# A minibinder interface on a Clostridium flavin reductase-like protein

The surface covered by the binder on this flavin reductase-like domain-containing protein from Clostridium centred on a strand running into a tryptophan-bearing loop. Around it lay a helix presenting tyrosine and arginine, a lysine-bearing helix, a helix with mixed polar and nonpolar side chains, and a small charged patch.

Target sequence: MKDTFTFDLENMMDNLYRGGAFFTVGDKNKANTMTISWGSIGFMWKKPMFMALIRESRYSNEFLGKNKTYTVSIPHKGTMKEALKICGTKSGRDIDKEKEAGIKFIPSKIVETPIVEGCEKYYECRVVFKQEMDLSNIDEQIKINCYPENETKHILYFGEILTQY

Starting binder, a helical design of 79 residues: SEVYEEILEMIDNIGDPELSEEIKRQIREAMRQYEEGKLSKDEAIRKMRETLRKYKKEITDHHYGDLMMLVSELEEVLR

Modelled complex:
């Protein structure tokens, strides 16, 4: 029960929705993290999935072209708000996010990509599919509010959840 | 309204308490002026959007998008 991807899912989605999570890519030699909130956990192709929306402009996309794994580290409810702000408003191209956000990358259990120490929940994922958004088919209000001319579209990354804890 | 309270709650999650209070102050002012009849619905909603745009670079992308969606929902439920 506690080891299934559905355990405590309501709380984890609430934490993601309200505060966000660290979406981490790369490996022990070089890693990057960014803050996400928009995503879903589901079941597709006989696999549990963490689907994440990543803006096309984000540094993390360069890592995913090389290493097809990512981790999602969800803070305890109401914690790490400043770290989430820093990791969601600044680029790892420009700053050292561990230092600036006061976070620490530590080894994950099975993938090469590290996790962020001190979070409540971890998902270790392997990308099985990605899709570039086609904004011609999006709801108009969503387009106006989330995709004005100066914002890039998202890439949808579908990651099989290999382990969670 | 429930939507208005959700806007204020979301602002508290942006990770900077001083910024949160300033954004809330401006949002509350627009709402107060609407309730007092000093602003039309359209004017109040425009002021709320302008406030969010002003601080866009200091808010995570998803919080900004969520807040903009919520302001549009507020527009639909105000008289």
């Amino acid at each position: 029960m506690k080891d299934t991807f559905t355990f405590d899912l309501e709380n984890m989605m609430d934490n993601l929705y309200r505060g966000g999570a660290f979406f981490t890519v790369g490996d022990k030699n070089k890693a990057n993290t960014m803050t996400i909130s928009w995503g879903s956990i589901g079941f597709m192709w006989k696999k549990p999935m963490f689907m994440a929306l990543i803006r096309e402009s984000r540094y993390s996309n360069e890592f995913l072209g090389k290493n097809k794994t990512y981790t999602v580290s969800i803070p305890h409810k109401g914690t790490m708000k400043e770290a989430l702000k820093i990791c969601g408003t600044k680029s790892g191209r420009d700053i050292d996010k561990e230092k600036e956000a006061g976070i620490k990358f530590i080894p994950s259990k099975i993938v090469e990509t590290p996790i962020v120490e001190g979070c409540e929940k971890y998902y270790e994922c392997r990308v099985v599919f990605k899709q570039e958004m086609d904004l011609s088919n999006i709801d108009e209000q969503i387009k106006i509010n989330c995709y004005p001319e100066n914002e890039t579209k998202h890439i949808l990354y579908f990651g099989e959840i290999l382990t969670q804890y | 309204s429930e939507v208005y309270e959700e806007i204020l709650e979301m602002i508290d999650n942006i990770g900077d308490p001083e910024l949160s209070e300033e954004i809330k102050r401006q949002i509350r002012e627009a709402m107060r002026q609407y309730e007092e009849g000093k602003l039309s619905k359209d004017e109040a909603i425009r002021k709320m959007r302008e406030t969010l745009r002003k601080y866009k670079k200091e808010i995570t992308d998803h919080h900004y998008g969520d807040l903009m969606m919520l302001v549009s929902e507020l527009e639909e439920v105000l008289r």

All structures and binding effects described here came from computer modelling, and none was measured.

Binder helix 1 lay against target Tyr17, Arg18 and Lys81, and binder loops met target Lys85 and Gly88. Helix 4 began beside target Arg55, Ser37 and Trp38 and continued past target Ile142, Asn145 and Cys146. Each variant carried script-chosen substitutions in the binder and was compared with its template, the best design up to that point.

## The Asn145 helix and the Trp38 loop

The first variant was Ile14→Phe/Met69→Glu. Loop residue Ile14 had grazed target Lys85, while Met69 in helix 4 had rested on target Ile142, Asn145 and Cys146. Predicted binding was essentially unchanged, and the starting design remained the template. Phe14 made only light contact. Glu69 gave up packing on target Cys146 but hydrogen-bonded to Asn145, as did the backbone of binder Met68, so polar contacts may have offset the loss.

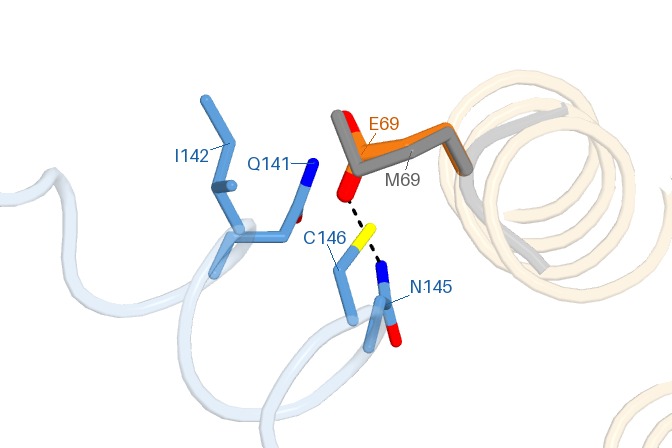
Met69→Glu beside target Ile142, Asn145 and Cys146, with the old side chain in gray, the new one in orange and target residues in blue. Throughout, dashed lines are the polar contacts of just the one model drawn; the discussion ignores those that don't recur across predictions.

Ile14→Trp/Gly65→Trp changed the same loop position and a helix 4 glycine that had lightly touched target Trp38, Asn145 and Cys146. It greatly reduced predicted binding. Trp14 only brushed target Lys81, whereas Trp65 packed on the glycine's neighbours and reached target Pro148 and Glu151. Binder Asn13, Met68 and Met69 lost contacts, suggesting that the added bulk shifted the binder.

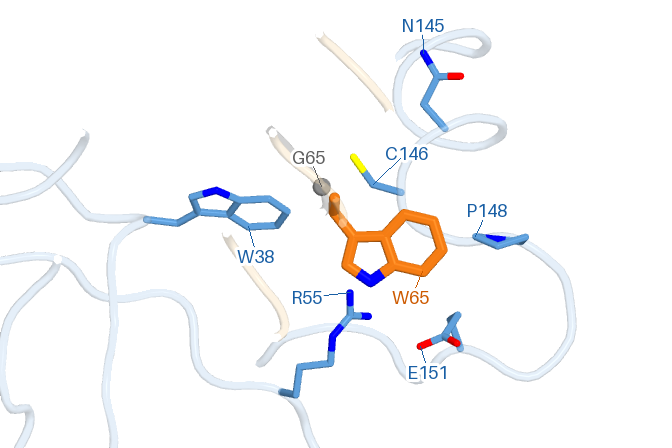
Gly65→Trp among target Trp38, Asn145, Cys146, Pro148 and Glu151.

In Asn13→Met/His62→Phe/Asp66→Ala, polar residues became nonpolar. Asn13 in helix 1 had hydrogen-bonded to target Lys81 and the Arg18 backbone. In helix 4, His62 had lain against target Ser37 and Trp38, and Asp66 had hydrogen-bonded to that tryptophan. Predicted binding was sharply reduced. The binder could not be placed reliably, so no new contacts could be read, although lost hydrogen bonding was a plausible cause.

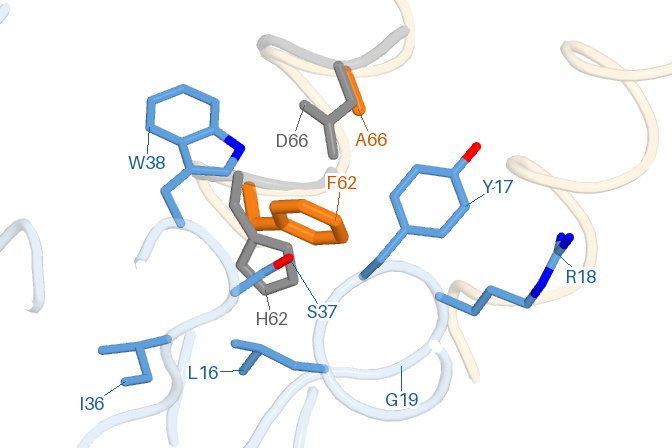
His62→Phe/Asp66→Ala, overlaid on the template's pose, near target Tyr17, Ser37 and Trp38.

Asp61→His/His62→Leu/Tyr64→Asn altered the start of helix 4. Asp61 had formed a salt bridge with target Arg55, His62 had met the target's Trp38 loop, and Tyr64 had skimmed target Asn145. The reduction in predicted binding was large. His61 lay against target Lys85, Gly88 and Thr89, Leu62 met target Gly19, Thr35 and Ser37, and Asn64 had no lasting partner. Binder Thr60 also lost its packing, so this segment had probably slipped from its seat.

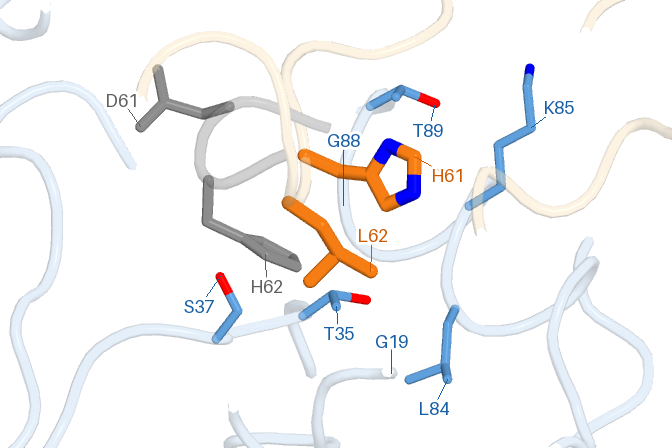
Asp61→His/His62→Leu with target Gly19, Thr35, Ser37, Lys85, Gly88 and Thr89.

Glu9→Trp/Ser72→Tyr replaced a helix 1 salt bridge to target Arg18 and a helix 4 hydrogen bond to target Asn145. Predicted binding stayed about level, and the template was kept. Trp9 leaned on target Arg18 and Tyr72 on target Gln141, while binder Asn13 lost its bond to the Arg18 backbone. Aromatic packing apparently made up for the polar contacts.

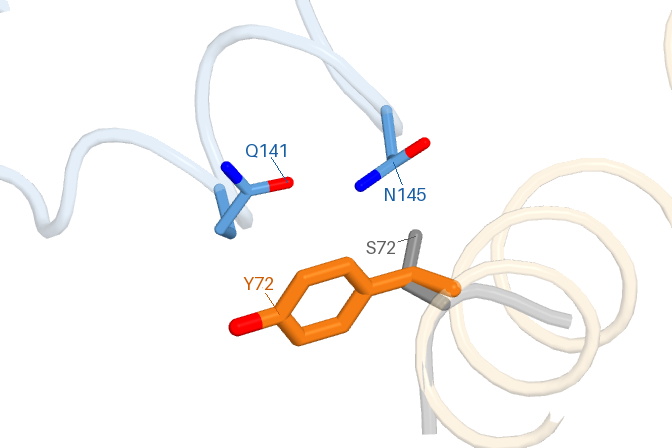
Ser72→Tyr beside target Gln141 and Asn145.

## Around target Thr35, Arg55 and Glu151

Ser1→Gly/Thr60→Val changed the binder's first residue, which had no stable target contact, and the loop residue before helix 4, which had touched target Lys85 and Gly88. Predicted binding improved, and this variant became the template. Gly1 remained free, while Val60 settled on target Thr35 and Gly88. Binder Glu58 gained a salt bridge to target Lys85, and binder His62 gained packing on target Ile36 and a hydrogen bond to the Ser37 backbone. Exchanging threonine's hydroxyl for a methyl probably seated the loop better, though that substitution was not tested alone.

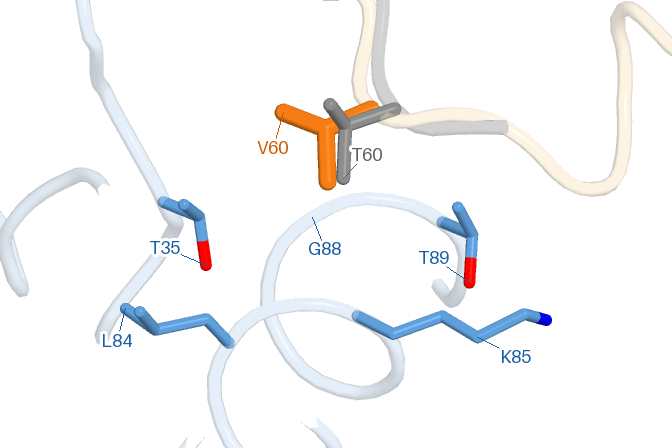
Thr60→Val with target Thr35, Lys85 and Gly88.

Next came Leu19→Asp/Asp61→Leu. Leu19 in helix 2 had only grazed target Lys85, whereas Asp61 had paired with target Arg55 and, in this template, hydrogen-bonded to target His154. Predicted binding was greatly reduced, and no dependable binding arrangement emerged. Leucine could not supply those polar interactions, and the new charge at position 19 may also have disturbed the binder's fold.

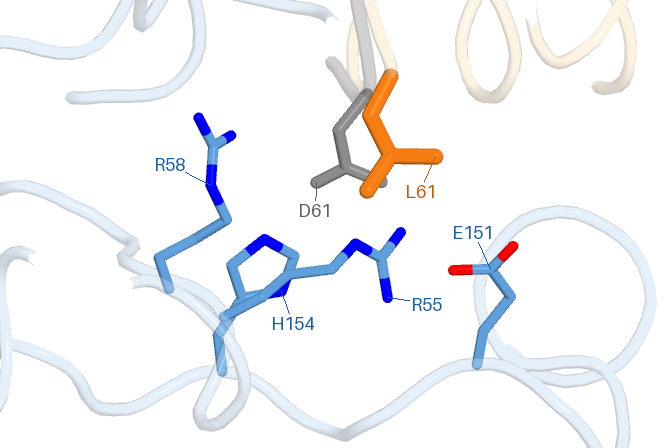
Asp61→Leu near target Arg55, Glu151 and His154.

Ile14→Gln/Gly65→Ile/Ser72→Thr involved the loop residue near target Lys85, the glycine facing target Trp38 and Cys146, and the serine bonded to target Asn145. This combination strongly reduced predicted binding. Gln14 stayed marginal, Ile65 pressed on the glycine's neighbours, and Thr72 held no steady contact. Binder Asn13 and His62 lost hydrogen bonds and Met68 lost its packing, consistent with a branched side chain at 65 wedging the surfaces apart.

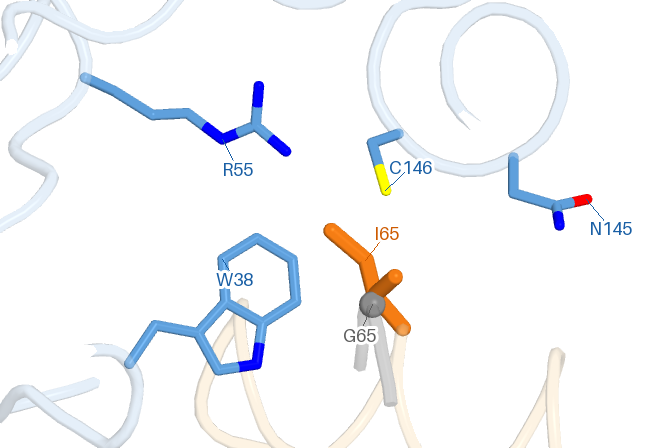
Gly65→Ile facing target Trp38, Arg55, Asn145 and Cys146.

Asp61→Met/Glu76→Phe exchanged the partner of target Arg55 and His154, together with a late helix 4 residue that had no regular target contact. Predicted binding was much reduced. Met61 lay against target Arg55 and Glu151 without a salt bridge, Phe76 found no partner, and binder His62 lost its bonds to the backbone of target Ser37 and Trp38. Aspartate's pairing with arginine seemed to outweigh any repulsion from nearby target Glu151.

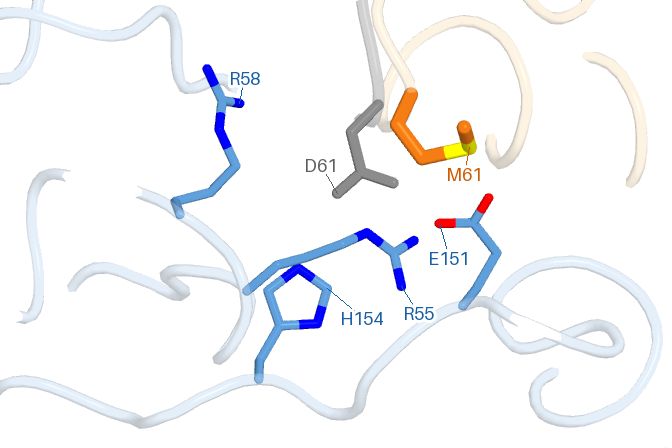
Asp61→Met near target Arg55, Glu151 and His154.

## Helix 4 along target Ile36, Ser37 and Trp38

Asp66→Phe/Met68→Thr replaced the aspartate that had packed and hydrogen-bonded against target Trp38 and a methionine resting on target Asn145. Predicted binding was reduced. Phe66 contacted target Tyr17 instead, while Thr68 stayed on target Asn145 and bonded to its backbone. Losing the tryptophan contact was the likelier cost.

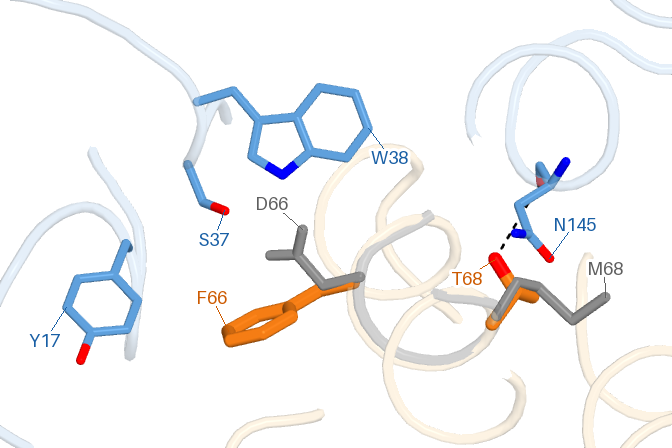
Asp66→Phe/Met68→Thr with target Tyr17, Trp38 and Asn145.

In Gly15→Phe/His62→Ile/Met68→Tyr, the loop glycine had skimmed target Lys81, Glu82 and Lys85, and Met68 had touched target Asn145. His62 had packed along target Ile36 to Trp38 and hydrogen-bonded to the backbone of target Ser37, Trp38 and Leu53. A large reduction in predicted binding followed. The binder's placement was uncertain, possibly because an isoleucine side chain could not make those bonds.

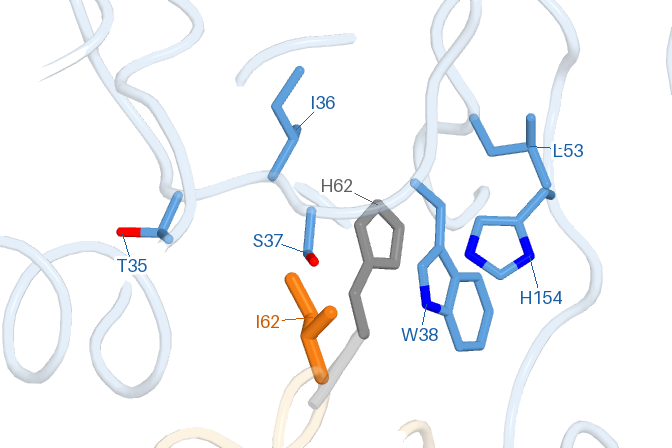
His62→Ile beside target Ile36, Ser37, Trp38 and Leu53.

Glu6→Ile/His62→Phe/Met69→Val changed that histidine, a helix 1 glutamate hydrogen-bonded to target Tyr17, and the methionine on target Ile142, Asn145 and Cys146. Predicted binding was severely reduced, with no trustworthy pose to inspect. Every variant with a nonpolar residue at 62 had fared poorly, suggesting a need for polarity there, although each carried other substitutions.

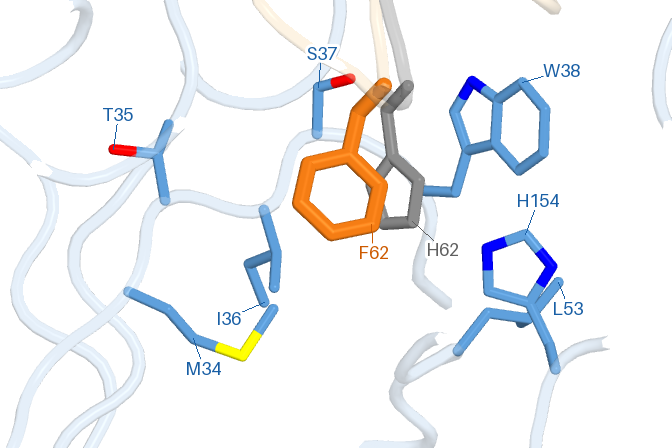
His62→Phe beside target Ile36, Ser37, Trp38 and Leu53.

Lys56→Arg/Gly65→Tyr/Asp66→Asn altered a helix 3 lysine paired with target Glu151, along with the glycine and aspartate beside target Trp38. The variant showed reduced predicted binding. Arg56 kept the salt bridge, Asn66 kept the hydrogen bond, and Tyr65 spread from target Trp38 to Glu151, bonding to the latter. Binder Met10 and Asp12 gained contacts, but His62 lost its bonds to the target backbone. Bulk at 65 again appeared to add local contact at the expense of interactions nearby.

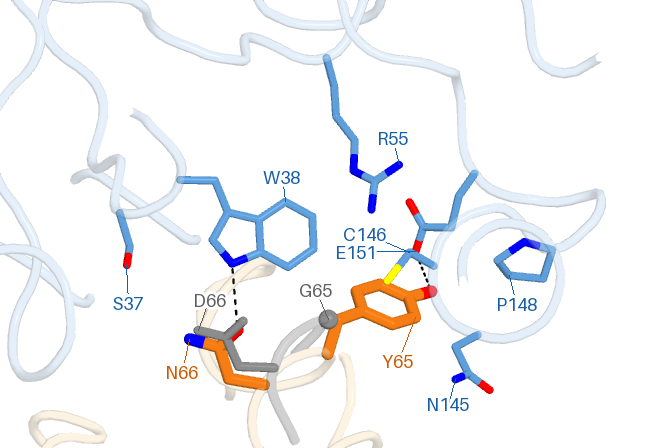
Gly65→Tyr/Asp66→Asn with target Trp38, Asn145, Cys146, Pro148 and Glu151.

His62→Asp was a single substitution of the residue lying along target Ile36, Ser37 and Trp38. It improved predicted binding and was carried into the template. Asp62 preserved the packing and the bonds to the backbone of target Ser37 and Trp38, though not the bond to Leu53. With no partner gained, the contacts alone did not explain the improvement. A compact carboxylate may have accepted hydrogen bonds from backbone NH groups better, and aspartate generally suits the first turn of a helix.

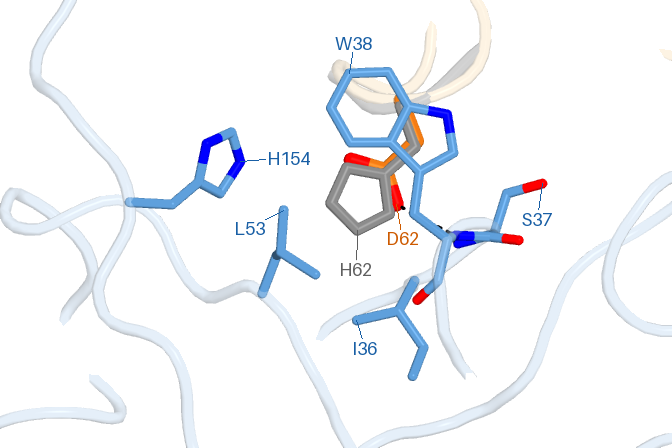
His62→Asp with target Ile36, Ser37, Trp38 and Leu53.

## The Arg18 and Lys85 helices

His63→Phe replaced a helix 4 residue hydrogen-bonded to the backbone of target Gly19. Predicted binding hardly moved, and the substitution was not retained. Phe63 lay against target Arg18, Gly19 and Ser37, while binder Ile14 lost the packing it had made on target Lys85 in this template. Gains and losses probably balanced.

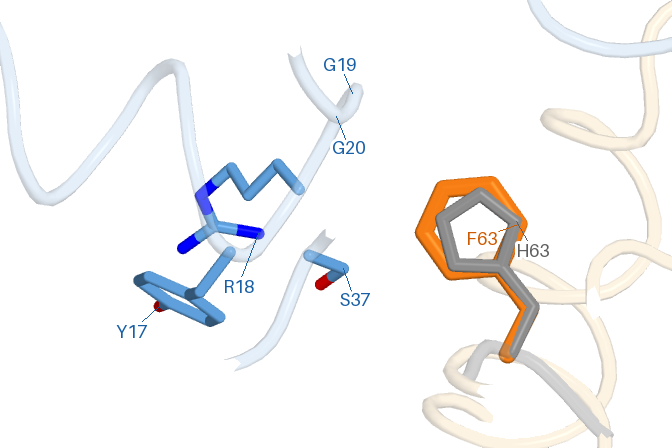
His63→Phe near target Arg18, Gly19 and Ser37.

Lys57→Gly/Glu58→Gln changed the end of helix 3, where Lys57 had brushed target Thr89 and Glu58 had paired with target Lys85. With predicted binding effectively unchanged, the template stood. The new residues touched the target only lightly, implying that this salt bridge had contributed little.

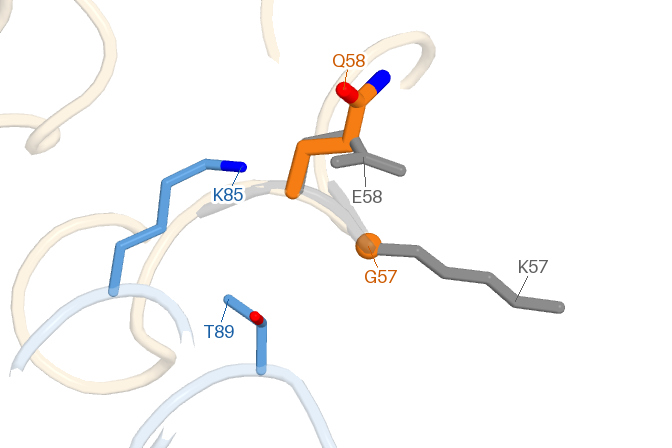
Lys57→Gly/Glu58→Gln beside target Lys85 and Thr89.

In Ile14→Leu/Met31→Phe/Asp66→Asn, Ile14 had rested on target Lys85, Met31 in helix 2 had lacked a steady target contact, and Asp66 had packed and bonded against target Trp38. Predicted binding was improved, making this the new template. Leu14 only grazed target Lys85, Phe31 stayed out of the interface, and Asn66 retained the hydrogen bond. Target Lys85 switched its salt bridge from binder Glu58 to Asp16 and gained packing from Val60, while binder Asn13 settled against target Arg18. Subtle repacking of the binder may have been responsible, but no substitution could be credited individually.

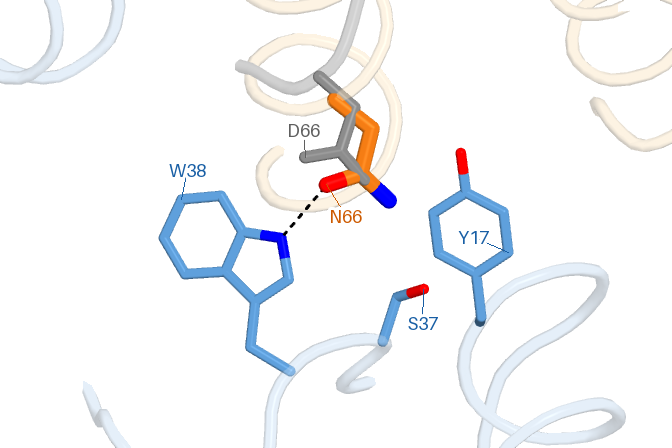
Asp66→Asn with target Tyr17, Ser37 and Trp38.

## The whole interface

The best design carried Ser1→Gly/Ile14→Leu/Met31→Phe/Thr60→Val/His62→Asp/Asp66→Asn, and its predicted binding was greatly improved over the start, with a confidently modelled interface.

Final binder sequence: GEVYEEILEMIDNLGDPELSEEIKRQIREAFRQYEEGKLSKDEAIRKMRETLRKYKKEIVDDHYGNLMMLVSELEEVLR

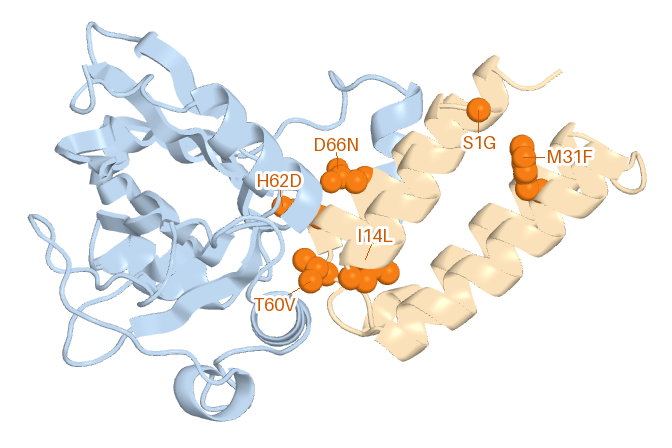
The final complex, with the target in pale blue, the binder in pale orange and side chains that differ from the start as orange spheres.

The predictions favored a binder anchored around the start of helix 4. The clearest preference was for aspartate at 62, against the backbone of target Ser37 and Trp38. Evidence from combined substitutions also favored a small nonpolar residue at 60 on target Thr35 and Gly88, aspartate at 61 opposite target Arg55, glycine at 65, and a small hydrogen-bonding residue at 66 for target Trp38.

Around this core, binder Glu6, Glu9, Met10 and Asn13 covered target Tyr17, Arg18 and Lys81, while binder Asp16 and Lys56 paired with target Lys85 and Glu151. Binder Met68, Met69, Ser72 and Glu76 followed the target's Asn145 helix. Positions 9, 57, 58, 63, 69 and 72 each accepted different chemistry in a variant with little predicted effect.

The predictions argued against nonpolar residues at 61 or 62, bulky residues at 65 and, less firmly, loss of hydrogen bonding at 66. Added packing did not improve predicted binding in variants that gave up the polar contacts at the start of helix 4.